Side-chain replacements in an antibody Fv directed at a response regulator receiver

The target was a response regulator receiver from Desulfovibrionaceae: MSEKTTVLVVDDEERFASNMVTLLQEHDLAARAVHSGEEALDMLQREDFDVILLDVKMPGLSGIGTLEKLNRMGVDSKVIVLTGHASVDDAVTLLDLGAVDYLLKPSKTHKVLEMIRLAKEGRDLQKQAGK

The starting antibody Fv had the sequence: VH: EVQLVQSGAEVKKPGESLKISCKGSGYSVIGVADGWVRQMPGKGLEWMGDIFLSDSYITYSEKFKVQVTISADKSISTAYLQWSSLKASDTAMYYCARQDIRKNVGPINAGEYWGQGTLVTVSS VL: DIVMTQTPLSLSVTPGQPASISCRSSQSILNDSGKTLLHWYLQKPGQSPQLLIYKVSNRYSGVPDRFSGSGSGTDFTLKISRVEAEDVGVYYCSQKRGLLFTFGQGTKVEIK

Predicted starting complex, target first:
């Protein structure tokens, strides 16, 4: 009961991010949102999250740029990419940077929840194996 | 194989401006950060800051934040370190170092590749 | 800022003997993800620094197995099991937690 999966939603589209947080909270996840890559960096300097849902296209610091800086900071949260269109190059770039997978926007609720569950399990296994 | 080639030694007077460069081989600019490190004569290494070539995102050491400007030109895989007004206390060796941050495997966030250094001498 | 303190600052070693260099941080450098980004570099006379050990204990490619790193929390150690003439130079530890990157002040290793 005391260990909800924590999720950070990073998306400049505030209505989408708010709706996603509400959805995740309805399914017993501890979800929060920020609306820029810069805000994500600030948040993740101070707080840990199990899973990050990261939008690719954002003004200012992009999703790719954000993941670069998270890696620079040593953040090991599991990153799932959300993209408004399928781009093989962007997806490959984000996987090379350490994202675990991507989802097209919009995605069905059950697919989002399953992806988060698998990411959390992967993080738990990685922590058990040591670093 | 990554090589970092720095611009040549400089002899300058106080008050003059200077921009030194660090050009990398291997033309991927995504997932790398180039840092600048100062070594004053007979002293240790001091991290000054770094820059992501992909988007020019900069992190400065608080000590150097107002003393230098870090920049990049990603089209030629080059990072720069710049002074608007040199002081005699800027006399030092300046190294660039490249960090690979694309994977959580190997020496992520370490200065894996280093330039040869640029000696800057500032004297009246 | 996290201060990295190395001891000793200078070390004179008979060839073939072991050497040990300590690096202590002013606060834990274990990040919230359980990683410790502590690295060791060697700067040989007249050369640029070169990566020796990354993430506490991992030898970089081409580094002889006589070099080993260990430690946790705030206390870290670089050991050279048998010092050779080519090991002379200045050894630096470095840390990376969050956006901060700092070096220790260096340990000069010489051959007696």

All structures and binding effects described here were computed, and would need to be confirmed by experiment.

The first step changed H:phenylalanine 52 to aspartate (H: and L: mark the binder's heavy and light chains, target residues have no prefix, and each chain is numbered sequentially). This CDR-H2 ring had rested against Glu68, Lys69 and Arg72 on a target helix. The variant scored far below the starting design, which remained the reference. No reliable pose emerged; the carboxylate probably gave up the ring's packing and may also have been repelled by Glu68.

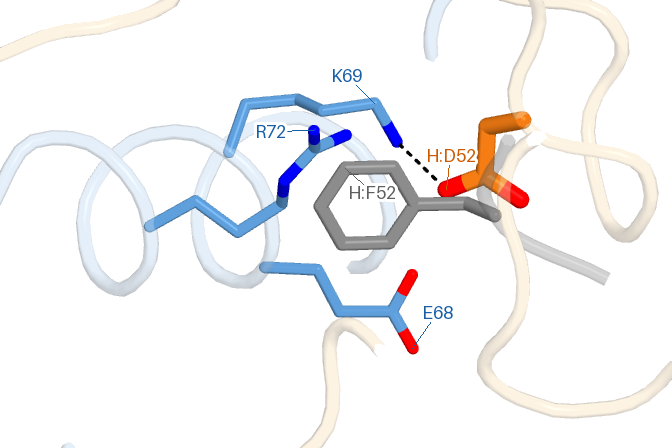
H:phenylalanine 52 (gray) to aspartate (orange), with target residues Glu68, Lys69 and Arg72 in blue. The close-ups each come from a single predicted structure, whose polar contacts are dashed; some don't hold up in repeat predictions, and the text doesn't count them.

The second step took the same residue, H:phenylalanine 52, to valine. Predicted binding was much weaker, and the complex could not be modelled with confidence. Hydrophobicity alone seemed insufficient, perhaps because valine was too short to span the three helix residues.

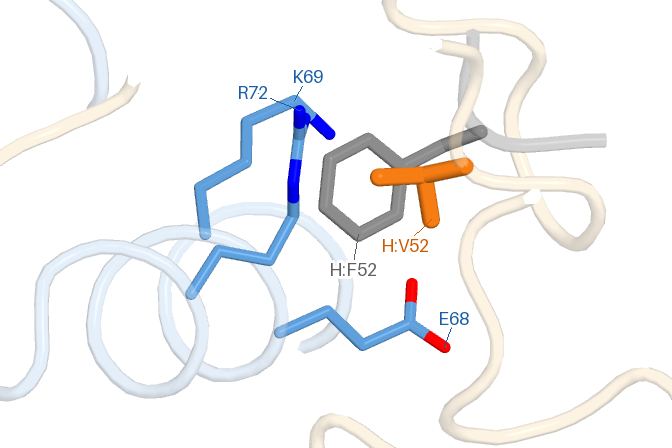
H:phenylalanine 52 to valine, beside Glu68, Lys69 and Arg72.

In CDR-H3, H:arginine 102, which only grazed Asn71, Asp96, Leu97 and Gly98, was changed to phenylalanine. The modelled interface deteriorated. The ring lay against Asp96 and Leu97, and the backbone of L:Leu99 gained a hydrogen bond to Arg72, so the contacts did not explain the decline.

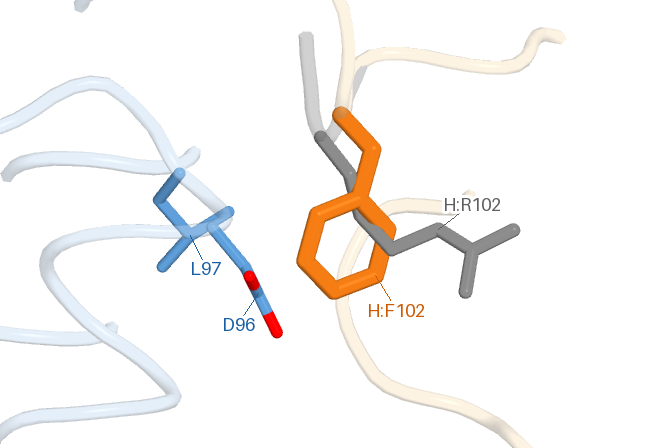
H:arginine 102 to phenylalanine, with Asp96 and Leu97.

Next, L:glycine 98 in CDR-L3, in marginal contact with Arg72 and Met73, was changed to lysine. Predicted affinity was essentially unchanged, and the reference was kept. The lysine merely brushed those residues and Gln45, suggesting a peripheral position.

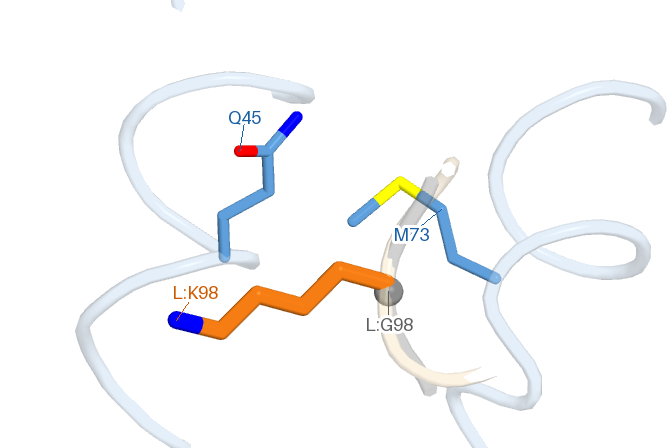
L:glycine 98 to lysine, with Gln45 and Met73.

The fifth step changed H:phenylalanine 52 to alanine, removing the ring that covered Glu68, Lys69 and Arg72. This replacement was expected to reduce affinity sharply. It gave no dependable pose, presumably because a methyl group left the helix surface uncovered.

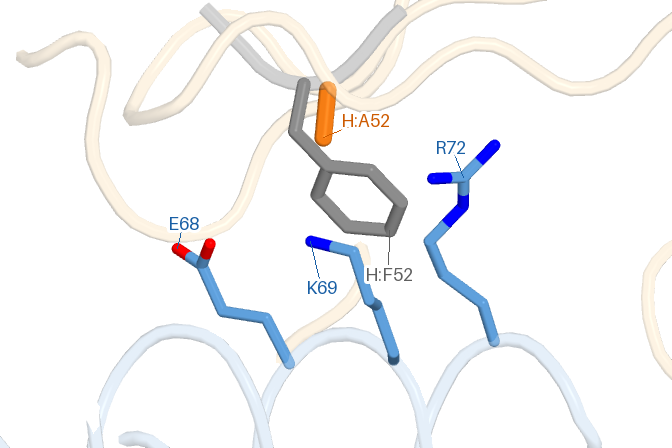
H:phenylalanine 52 to alanine, beside Glu68, Lys69 and Arg72.

H:arginine 102, with its glancing contacts around Asp96 and Leu97, was then changed to glycine. The variant scored above the reference and took its place. Glycine itself hardly met the target, but L:Asp32 now lay against Arg46 and L:Lys35 formed a salt bridge with Asp76. Meanwhile, H:Ile101 lost its packing against Asn71, and H:Asn109 its hydrogen bond to the Arg72 backbone. Shedding a long, little-used side chain may have let the loops settle more favorably.

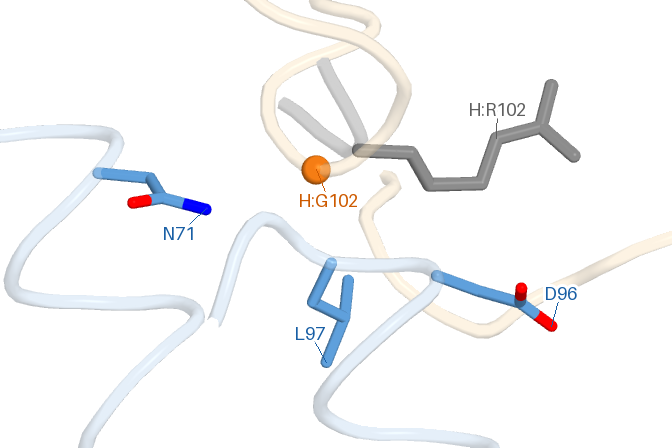
H:arginine 102 to glycine, with Asn71, Asp96 and Leu97.

On this background, H:phenylalanine 52, still seated on the helix, was changed to tryptophan. Predicted affinity was lower. The indole kept contact with Glu68, Lys69 and Arg72, and L:Leu99 reached Lys69, but H:Ile101 no longer packed against Arg72. The larger ring may have shifted its neighbors.

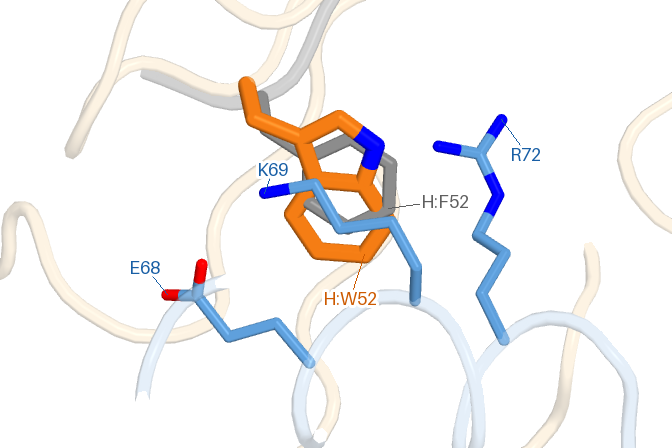
H:phenylalanine 52 to tryptophan, beside Glu68, Lys69 and Arg72.

The eighth step took the same helix-facing residue, H:phenylalanine 52, to proline. The result scored far below the reference, with no trustworthy placement on the target. Proline lacked the flat aromatic face and could also have distorted the CDR-H2 backbone.

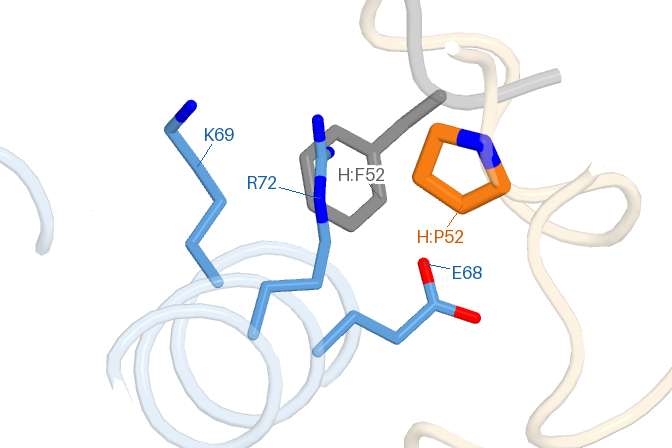
H:phenylalanine 52 to proline, beside Glu68, Lys69 and Arg72.

Changing H:phenylalanine 52 to tyrosine then added a hydroxyl to the ring lying on Glu68, Lys69 and Arg72. The modelled interface deteriorated markedly. Tyrosine touched the same residues, and H:Ala33 gained contact with Arg72, which left the large penalty unexplained. One possibility was that the hydroxyl became buried without a partner.

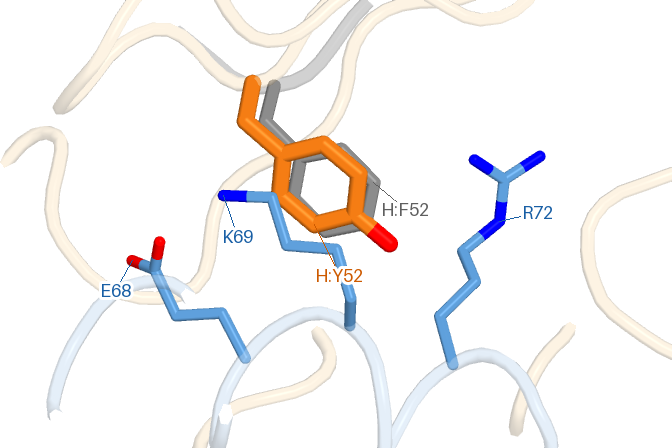
H:phenylalanine 52 to tyrosine, beside Glu68, Lys69 and Arg72.

In the tenth step, H:glycine 102, which scarcely reached Asp96 and Leu97, was changed to valine. Predicted binding was weaker. Valine packed against Leu97, H:Lys103 and H:Ile108 met Asn71, and H:Lys103 hydrogen-bonded to the Ser77 backbone, but the salt bridge between L:Lys35 and Asp76 was lost. The branched side chain seemed to rearrange the loop at a cost that the added contacts did not repay.

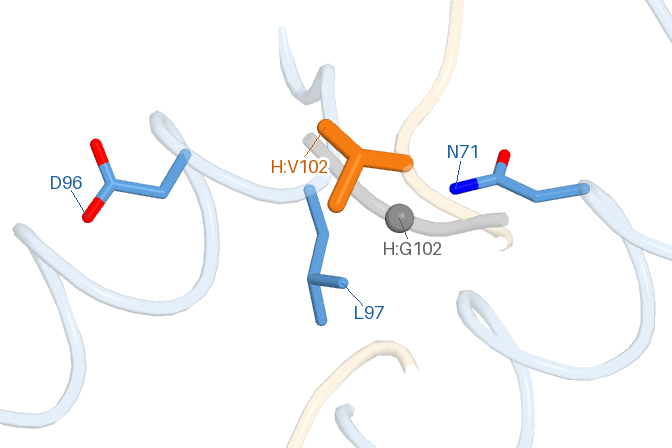
H:glycine 102 to valine, with Asn71, Asp96 and Leu97.

Further along CDR-H3, H:asparagine 109, hydrogen-bonded to the backbone of Asn71, was changed to serine. The variant scored about level with the reference and was not carried forward. Serine bonded to the Arg72 backbone instead, apparently an even exchange.

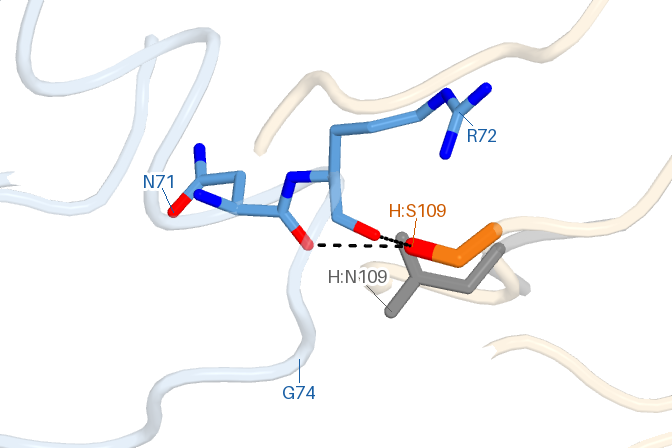
H:asparagine 109 to serine, with Asn71, Arg72 and Gly74.

The twelfth step changed H:glycine 102, at the fringe of Asp96 and Leu97, to leucine. Predicted affinity was much lower. Leucine lay against Leu97, H:Ile101 again packed against Asn71, and H:Asn109 regained its bond to the Arg72 backbone. However, L:Asn31 lost a hydrogen bond to the Met73 backbone, L:Asp32 its contact with Arg46, and L:Lys35 its packing against Asp76. Bulk here may have tilted CDR-L1 away from the target.

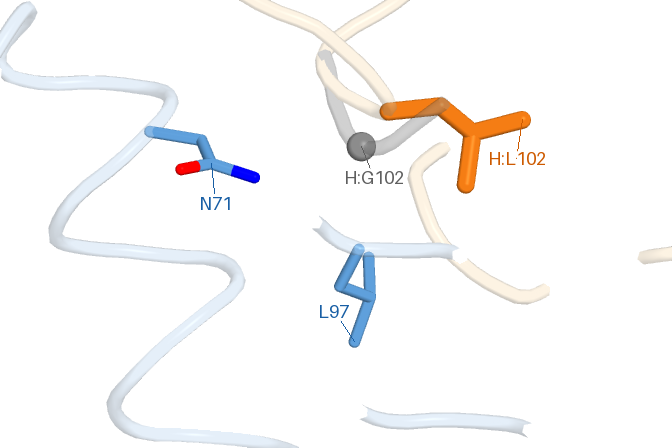
H:glycine 102 to leucine, with Asn71 and Leu97.

In CDR-L3, L:lysine 96 was changed to leucine. The lysine had packed against Arg72 and hydrogen-bonded to its backbone, with the two positive charges close together. The modelled interface improved, and this variant became the reference. Leucine kept the packing, H:Asn109 recovered its bond to the Arg72 backbone, and L:Asp32 extended its contacts to Glu47 and Asp48. Relief of charge repulsion probably outweighed the loss of the lysine's hydrogen bond.

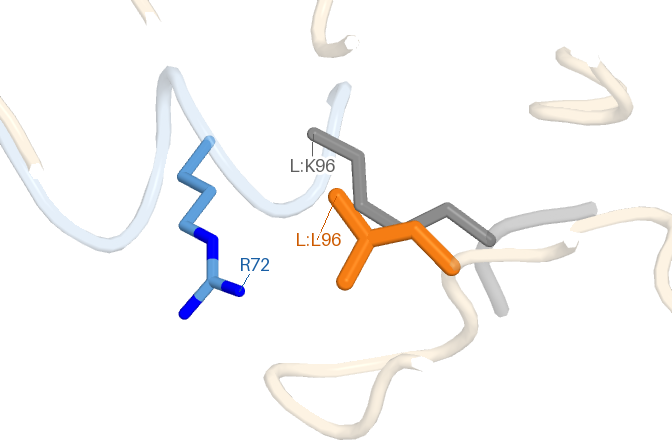
L:lysine 96 to leucine, with Arg72.

Nearby, L:leucine 99 was changed to glutamine. It had lain against Lys69, Arg72 and Met73, with its backbone hydrogen-bonded to Arg72. Predicted binding was about the same, and leucine was retained. Glutamine kept only the packing against Met73, suggesting that the other contacts contributed little.

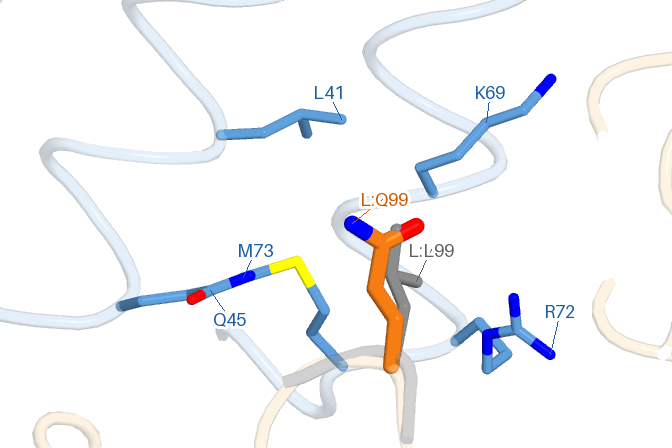
L:leucine 99 to glutamine, with Leu41, Gln45, Lys69, Arg72 and Met73.

The fifteenth step changed H:phenylalanine 52, on Glu68, Lys69 and Arg72, to serine. The replacement was expected to reduce affinity greatly. As with the other nonaromatic residues, no convincing pose was found, probably because a small polar group could not supply the ring's surface.

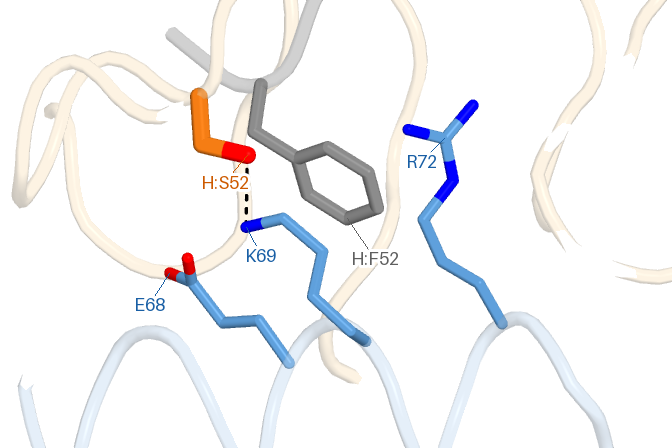
H:phenylalanine 52 to serine, beside Glu68, Lys69 and Arg72.

In CDR-L1, L:aspartate 32, which lay against Arg46, Glu47 and Asp48, was changed to serine. Predicted affinity was higher, and the replacement was kept. Serine hydrogen-bonded to the Leu44 backbone and stayed against Glu47, while H:Gln99 gained packing against Arg72 and the L:Ser33 backbone lost a hydrogen bond to Lys127. A small neutral donor likely suited this acidic loop better than a carboxylate did.

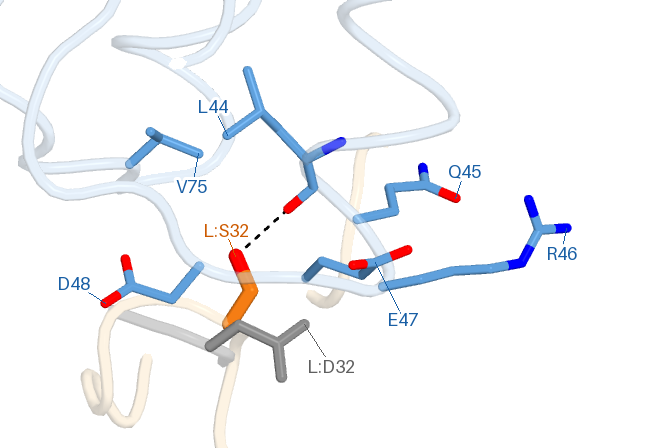
L:aspartate 32 to serine, with Leu44, Gln45, Arg46, Glu47, Asp48 and Val75.

The best design thus combined H:arginine 102 to glycine, L:lysine 96 to leucine and L:aspartate 32 to serine. It scored far above the starting design, and its interface was modelled with confidence. Its sequence was: VH: EVQLVQSGAEVKKPGESLKISCKGSGYSVIGVADGWVRQMPGKGLEWMGDIFLSDSYITYSEKFKVQVTISADKSISTAYLQWSSLKASDTAMYYCARQDIGKNVGPINAGEYWGQGTLVTVSS VL: DIVMTQTPLSLSVTPGQPASISCRSSQSILNSSGKTLLHWYLQKPGQSPQLLIYKVSNRYSGVPDRFSGSGSGTDFTLKISRVEAEDVGVYYCSQLRGLLFTFGQGTKVEIK

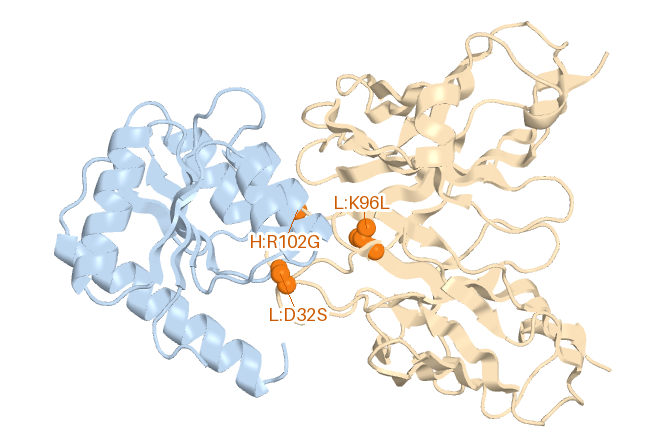
The final complex, with the target in pale blue, the binder in pale orange and the side chains that differ from the start as orange spheres.

Taken together, the predictions favored a binder built around the helix bearing Glu68, Lys69, Asn71 and Arg72. In the final model, Arg72 was held by a salt bridge from H:Asp50, a hydrogen bond from H:Gln99, and packing from H:Phe52, H:Ile101, L:Leu96 and L:Leu99. H:Gly31 and H:Ser54 hydrogen-bonded to Glu68, H:Asp55 paired with Lys69, and L:Lys35 paired with Asp76, while H:Ile30 covered Thr93 and Leu97. Most of these positions were never varied, so their importance was inferred from structure alone.

Among the positions tested, the predictions favored phenylalanine at H:52, glycine at H:102, a neutral hydrophobic side chain at L:96 and a small uncharged hydrogen-bond donor at L:32. They tolerated the alternatives tried at H:109, L:98 and L:99. They argued against removing, enlarging or hydroxylating the H:52 ring, adding bulk at H:102, and placing like charges next to Arg72 or the acidic pair Glu47 and Asp48.